Design review of a nanobody against a phosphopantetheine binding protein

The target is a phosphopantetheine binding protein from Pseudonocardiaceae, or possibly one domain of it.

Target sequence: MTVETMETSVLEIFRNVLRNADIGEEADFFEAGGDSLLAIDAIQQIGELVGKDLDPVVIFMYPTPASCAGAVMDLG

The binder is a nanobody (VHH) of 124 residues, starting from: QVQLVESGGGLVQAGGSLRLSCAASRRDSIIYRMAWFRQAPGKEREFVAKINIGPGTTTYGDSVKGRFTISRDKGKNTVYLQMDSLKPEDTAVYYCAALAVTRVGGLYERYEYWGQGTQVTVSS

Structure prediction before any mutation:
């Protein structure tokens, strides 16, 4: 999966989880109304996409779709 | 649990520079954002700068953009505020703040921590 495709997939997951189709790749998950429960939901969906068990801390550290996608691509 | 200690404040002439430091110590918490705020007498606290610890991305308040720079020590929980081209209007108590997460009962709880502040005085 390319970085560009990962960013698009993470963006769509954020939009669905936050019920906000208008956020972009630079929108901060928590500034856009996210919380810890929604972060867990989002990271589980991203984990299923990449076949890995991901820690929700990733979304706190990398809270935009662009930064989160980059972190996920780099994590083993 | 996070503790923040600011240093580097003082008296400086207009046009001068200062560098503030904020050392963070933590136990059982992960810091994901650090920031500087300031408060002049009789005014509300004003956002100055923030840095996202993961990607290192920075954001600045409009009144300081181009003059102040937030940075961090890689591998340490220390952030800096380099303040250049200082103006009397920059006179304030500068506060370091951190956003952190702690695992509580299977969830991640967000907490906000503040330092005690350091005085910056810019004379004309």
């Amino acid at each position: 999966m390319t970085v560009e495709t990962m960013e698009t997939s993470v963006l769509e997951i954020f939009r669905n989880v936050l019920r906000n189709a208008d956020i972009g790749e630079e929108a901060d998950f928590f500034e856009a109304g996210g919380d810890s429960l929604l972060a867990i939901d989002a990271i589980q969906q991203i984990g299923e996409l990449v076949g890995k068990d991901l820690d929700p801390v990733v979304i706190f550290m990398y809270p935009t779709p662009a930064s989160c996608a980059g972190a996920v691509m780099d994590l083993g | 649990q996070v503790q923040l200690v600011e240093s580097g404040g003082g008296l400086v002439q207009a046009g001068g520079s200062l560098r503030l430091s904020c050392a963070a110590s933590r136990r059982d918490s992960i810091i994901y954002r650090m920031a500087w705020f300031r408060q002049a007498p009789g005014k509300e606290r004003e956002f100055v700068a923030k840095i996202n610890i993961g990607p290192g991305t920075t954001t600045y308040g409009d009144s300081v953009k181009g003059r102040f720079t937030i940075s961090r020590d890689k591998g340490k929980n220390t952030v800096y505020l380099q303040m250049d081209s200082l103006k009397p209007e920059d006179t304030a108590v500068y506060y370091c703040a951190a956003l952190a997460v702690t695992r509580v009962g299977g969830l991640y709880e967000r907490y906000e921590y503040w330092g005690q502040g350091t005085q910056v005085t810019v004379s004309s």

Numbering runs sequentially along each chain and follows no antibody scheme. The site on the target comprises F30, E31, S36, I40, P56, V57, F60, M61 and S67 in helices, and D28, D55, Y62, P63 and T64 in loops. All structures and binding outcomes here are computed, and none has been measured. Each step modifies the best design so far, called the reference, and is compared with it.

Step 1 combines I30→F and Y32→K in the binder's CDR1 with E109→R in CDR3. The starting design has no reliable placement on the target, so the old contacts are unknown. Given these replacements, predicted binding drops. The variant cannot be placed reliably either, leaving no structural explanation, and the starting design remains the reference.

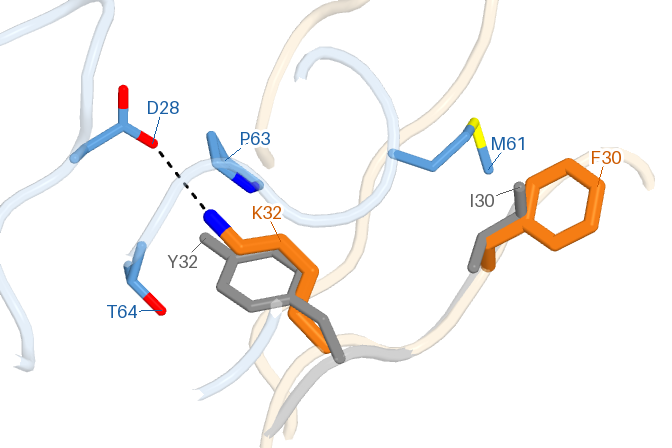
Y32→K and I30→F near target D28, M61, P63 and T64, with the old binder overlaid on the new pose, old side chains gray, new ones orange and target residues blue. These views use one predicted model apiece and draw its polar contacts as dashes; the text goes by what most predictions agree on, which may be fewer bonds.

Step 2 removes an aromatic side chain of unknown contacts from CDR3 with Y108→G. The result is predicted to be a looser binder than the reference. Its placement is still uncertain. Glycine may sacrifice useful surface or make the loop too flexible, and the tyrosine stays.

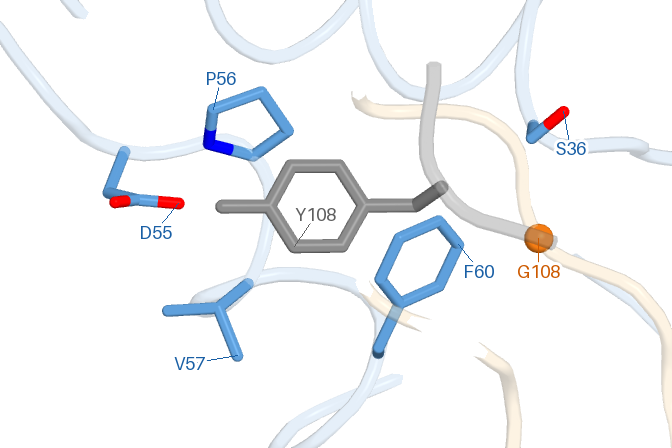
Y108→G with target S36, D55, P56, V57 and F60.

Step 3 makes R110→M in CDR3, again with no known contacts for the old residue. With methionine present, modelled binding appears enhanced. The binder now adopts a well-defined pose, with its M110 against target F30, D35, S36 and F60. A flexible, nonpolar side chain probably suits the two phenylalanines better than a charged one. This variant becomes the reference.

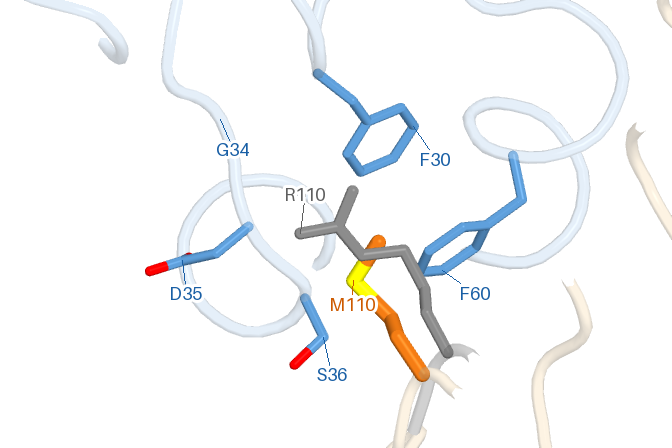
R110→M with target F30, D35, S36 and F60.

Step 4 is I53→W in CDR2, where the isoleucine rests on target M61. In the prediction, this variant seems to bind less strongly than the reference. Tryptophan meets the same methionine and finds no further partner, so its bulk apparently buys nothing. The isoleucine is retained.

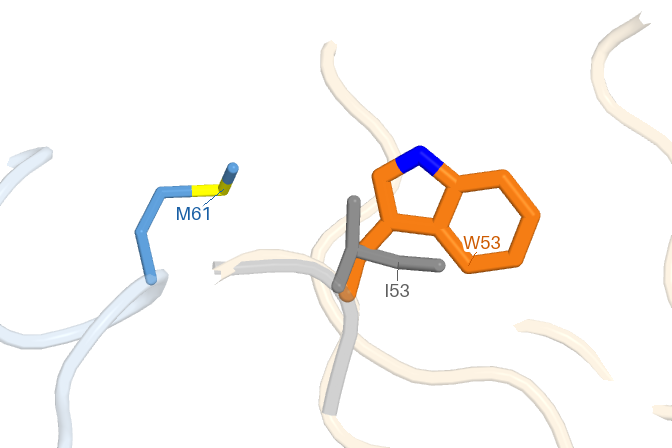
I53→W beside target M61.

Step 5 pairs Y32→T in CDR1 with Y108→W in CDR3. Binder Y32 lies against target F60 and M61. Binder Y108 touches target P56 and F60, hydrogen bonds to D55 and has a backbone hydrogen bond with S36. Introduced together, the replacements are a predicted improvement, and both are carried forward. T32 keeps the same partners. W108 gives up the bond to target D55, keeps the other contacts and adds I40 and V57. Elsewhere, binder R103 loses its salt bridge to target D55, and binder M110 leaves target D35 and S36. Broader nonpolar coverage by the indole may outweigh these losses, though neither replacement is tested alone.

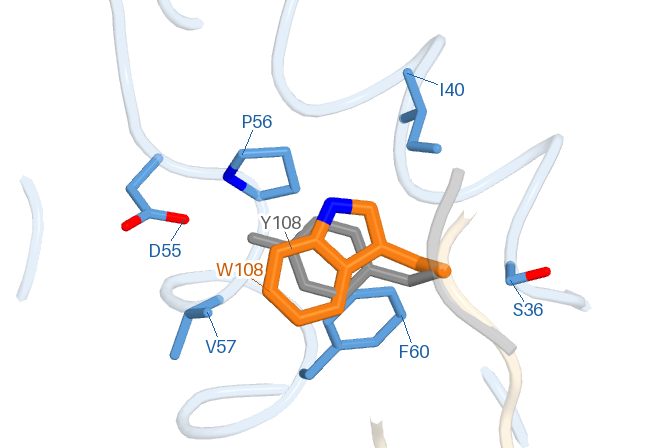
Y108→W with target S36, I40, D55, P56, V57 and F60.

Step 6 brings together I30→M, R33→S and I53→F across CDR1 and CDR2. Binder I30 touches target V57, binder R33 forms salt bridges with target D28 and E31, and binder I53 meets target M61. The computed call is a large loss, and the set is dropped. No dependable pose remains. Removing the positive charge facing two acidic residues is a plausible cause, but the other replacements may contribute.

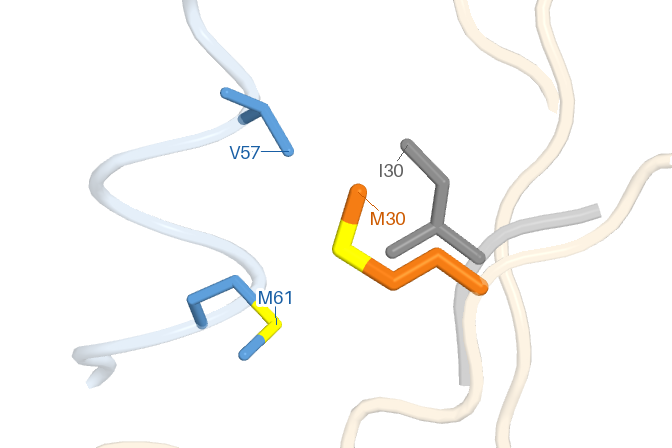
I30→M near target V57 and M61.

Step 7 alters CDR2 with N52→E, G54→L and P55→L. Binder N52 only grazes target D28 and P63, binder G54 brushes target M61 and Y62, and binder P55 sits against target Y62 and S67. Predicted binding falls sharply, so the reference stands. The variant has no clear placement. Glutamate might be repelled by target D28, while replacing both glycine and proline could reshape the loop.

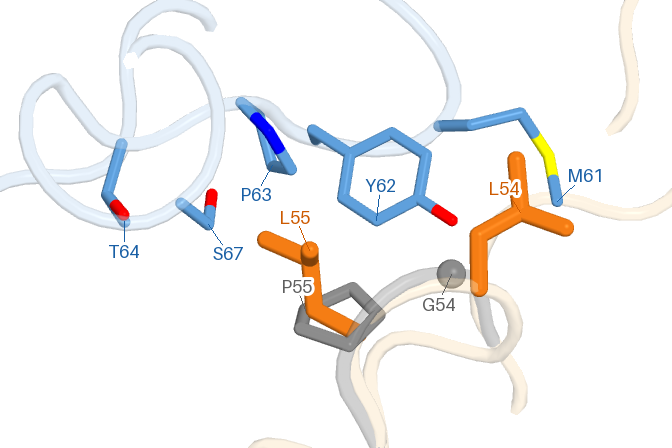
P55→L and G54→L, overlaid on the earlier pose, near target M61, Y62, P63 and S67.

Step 8 makes T32→D and R33→L in CDR1, where the threonine contacts target F60 and M61 and the arginine pairs with target D28 and E31. The resulting design is expected to be a far looser binder than the reference and is set aside. It lacks a reliable pose. Both replacements look mismatched, since one brings a charge to nonpolar surface and the other brings a hydrocarbon to carboxylates.

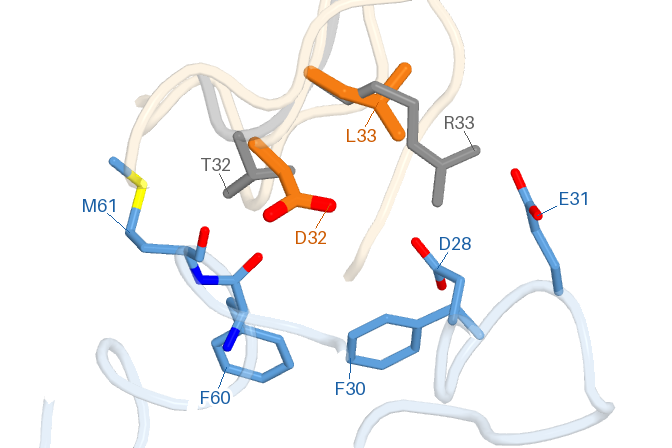
T32→D and R33→L, overlaid on the earlier pose, near target D28, E31, F60 and M61.

Step 9 tries N52→L, at the CDR2 asparagine that lightly touches target D28 and P63. In the presence of leucine, computed binding appears enhanced, and this design becomes the reference. Binder L52 and R33 both settle against target P63, and binder K50 gains a salt bridge to target D28. In exchange, binder R33 loses target E31, binder I30 loses target V57, and binder W108 loses target I40. The benefit probably comes from covering the proline ring with nonpolar surface, perhaps helped by the rearranged charges.

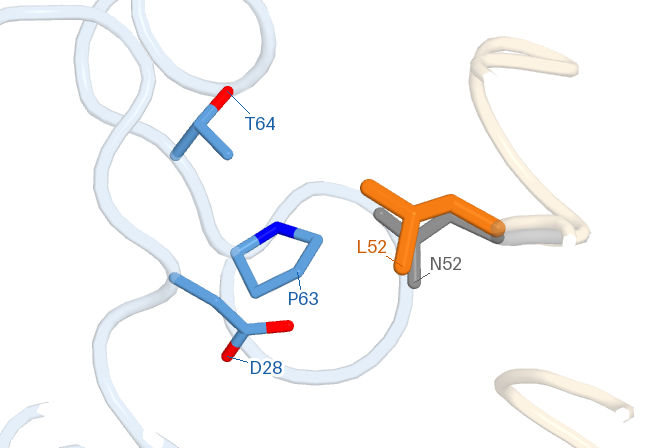
N52→L with target D28, P63 and T64.

Step 10 places two arginines in CDR2 through K50→R and I53→R. The lysine pairs with target D28 and E31, and the isoleucine lies on target M61. The modelled variant seems to bind much less strongly and is not kept. Both arginines retain those partners, binder G54 gains a backbone hydrogen bond with target M61, and binder W108 touches target V57. However, binder T32, R33 and M110 lose target M61, P63 and F60, respectively. The longer side chains may shift the binder, or a charge may sit poorly on methionine.

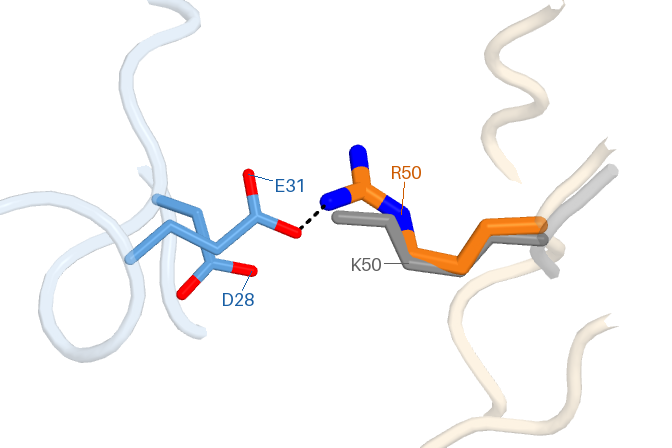
K50→R with target D28 and E31.

Step 11 is R33→Y alone. This CDR1 arginine now has a salt bridge to target D28, a hydrogen bond to the backbone of target F60 and contact with target P63. The replacement is a major predicted setback and is discarded. The pose becomes uncertain, probably because a neutral, rigid ring cannot reproduce the charge pairing.

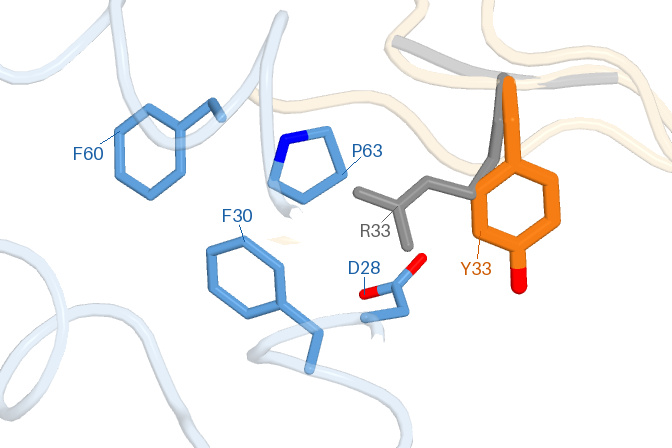
R33→Y, overlaid on the earlier pose, near target D28, F30, F60 and P63.

Step 12 makes S29→F at a CDR1 position with no consistent target contact. The computed call is essentially no change. Phenylalanine also finds no steady partner, which suggests that the position lies outside the interface. Binder I30 and W108 regain target V57 and I40, respectively, without evident benefit, and the reference is unchanged.

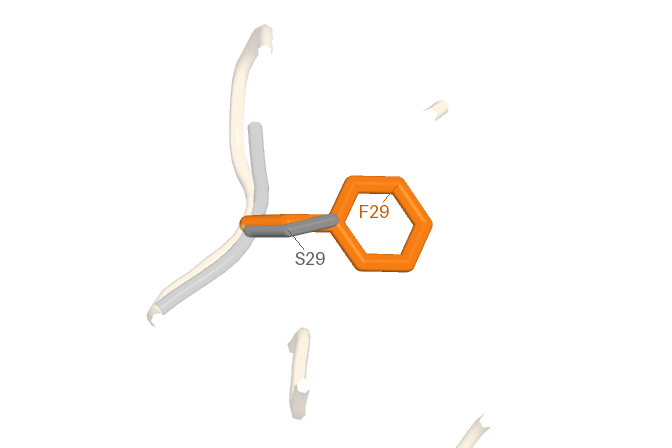
S29→F, with no target residue near enough to draw.

Step 13 couples G54→V in CDR2 with M110→F in CDR3. The glycine skims target M61 and Y62, and the methionine lies against target F30 and F60. Given this pair, expected binding drops steeply, and neither replacement is kept. The binder can no longer be placed with confidence. Valine may strain the loop or phenylalanine may crowd the target's rings, and this step cannot separate the two.

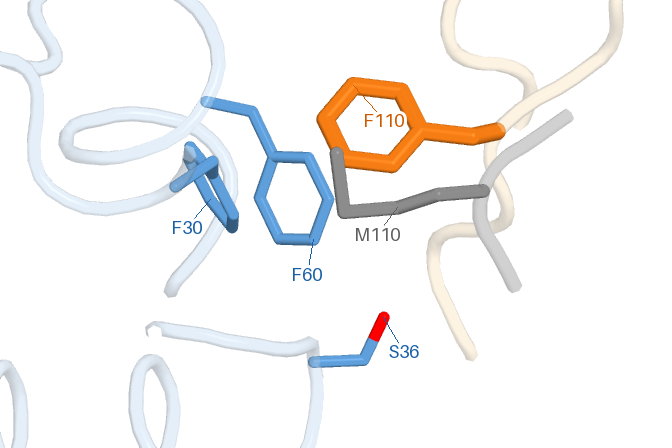
M110→F with target F30, S36 and F60.

Step 14 evaluates M110→L at the same methionine facing target F30 and F60. The result is predicted to be about as tight a binder as the reference. Leucine touches both rings, and binder W108 picks up target I40 and V57. An aliphatic side chain of similar size appears to serve equally well, but the reference keeps methionine.

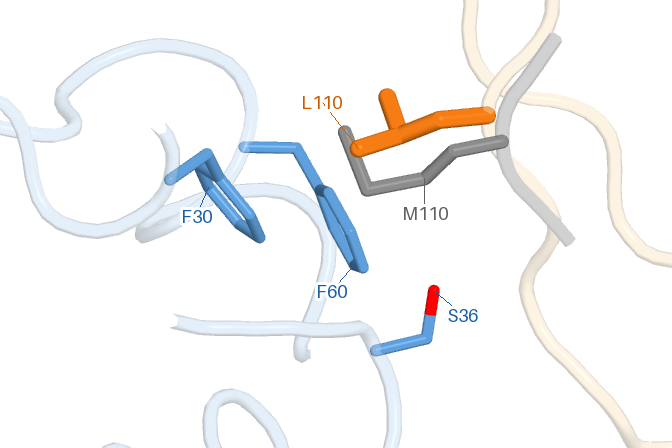
M110→L with target F30, S36 and F60.

Step 15 makes M110→Q, putting a polar amide where methionine meets those two rings. With glutamine present, modelled binding appears diminished. Q110 holds target F60 but loses F30, although binder W108 gains target V57. Since glutamine is close to methionine in length, polarity is the likely problem. Methionine stays.

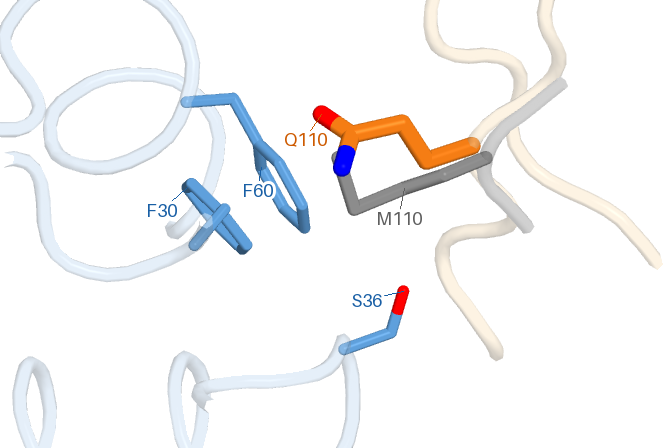
M110→Q with target F30, S36 and F60.

Step 16 is P55→V, at the CDR2 proline resting on target Y62 and S67. By prediction, this variant binds far less strongly than the reference, and it is dropped. Valine keeps both partners and binder W108 gains target V57, but binder R33 loses target P63 and binder M110 loses target F60. The local contacts do not explain so large an effect. Proline may hold the loop in a shape that the wider interface needs.

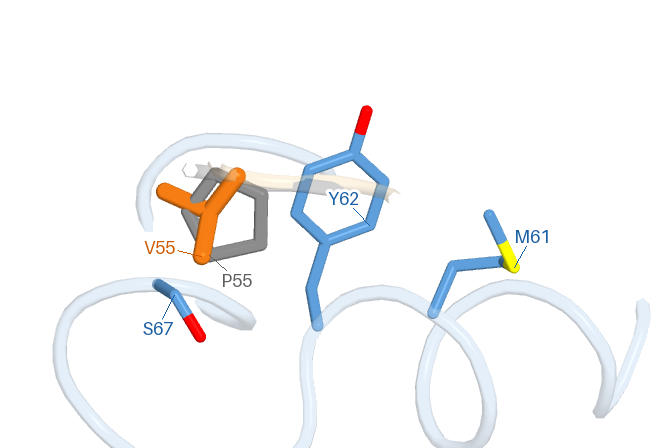
P55→V with target M61, Y62 and S67.

Step 17 tests R33→L by itself, replacing the arginine that engages target D28, P63 and the F60 backbone. Introduced into this binder, leucine is a severe predicted setback, and arginine is retained. No trustworthy pose emerges, as with every other variant lacking this arginine. Nonpolar bulk apparently cannot stand in for its charge and reach.

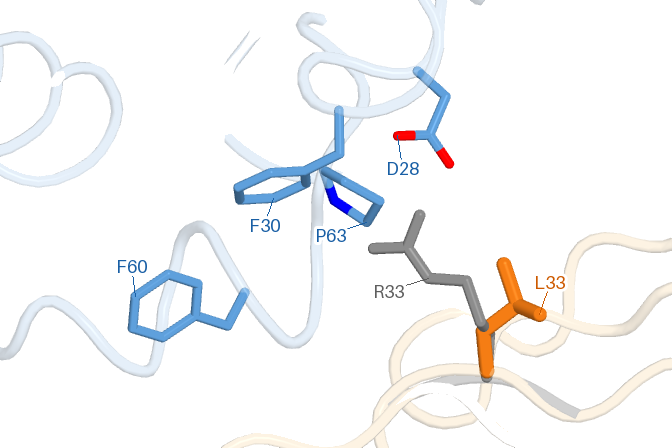
R33→L, overlaid on the earlier pose, near target D28, F30, F60 and P63.

Step 18 changes CDR3 with L99→S, T102→R and Y111→S, none of whose original residues steadily touches the target. The computed call is a gain, and all three are adopted. The new residues make no steady contact either, while binder W108 gains target I40 and binder R33 loses target P63. These contacts do not account for the gain. An indirect effect on loop shape is possible, and no single replacement can be credited.

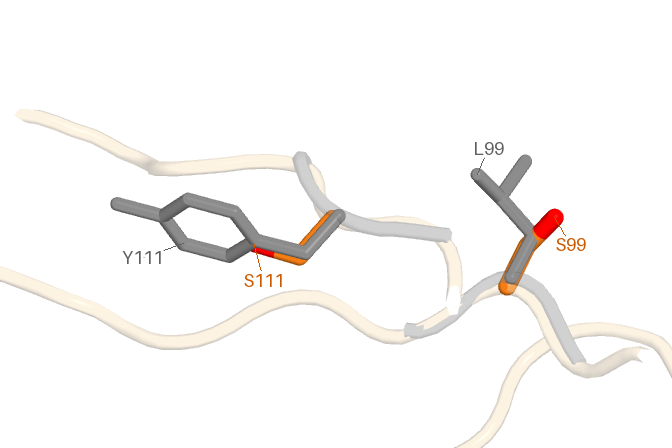
L99→S and Y111→S, with no target residue near enough to draw.

The design from step 18 is the best overall and is predicted to bind far better than the start, with a confidently modelled interface. It carries Y32→T, N52→L, L99→S, T102→R, Y108→W, R110→M and Y111→S.

Final sequence: QVQLVESGGGLVQAGGSLRLSCAASRRDSIITRMAWFRQAPGKEREFVAKILIGPGTTTYGDSVKGRFTISRDKGKNTVYLQMDSLKPEDTAVYYCAASAVRRVGGLWEMSEYWGQGTQVTVSS

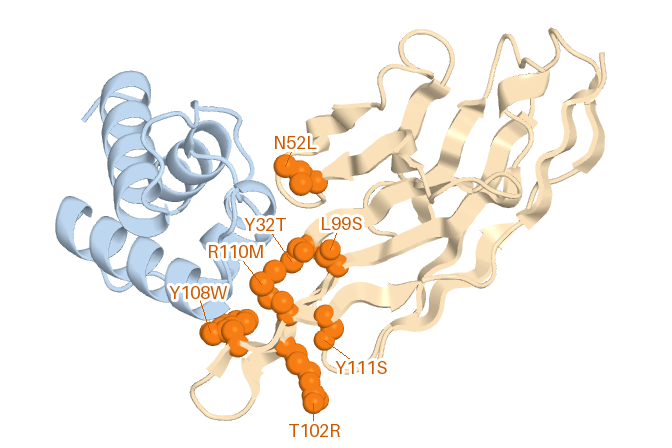
The whole final complex, with the target pale blue, the binder pale orange and side chains that differ from the start as orange spheres.

The predictions favor a binder that covers the nonpolar surface around target F60 and supplies positive charge to target D28 and E31. In CDR3, that means methionine or leucine at position 110, against target F30 and F60, and a large aromatic at 108, where tryptophan spans target I40, P56, V57 and F60. Binder T32 and V101 also cover target F60, although neither is tested alone. In CDR2, the favored residues are L52 on target P63, I53 on target M61, and P55 on target Y62 and S67. The charge comes from binder R33, paired with target D28, and binder K50, paired with target D28 and E31.

The predictions argue most clearly against replacing binder R33 or P55, putting a polar or charged residue at 110, or enlarging I53. Binder K50 and G54 are also best left as they are, though the evidence for both comes only from combined replacements.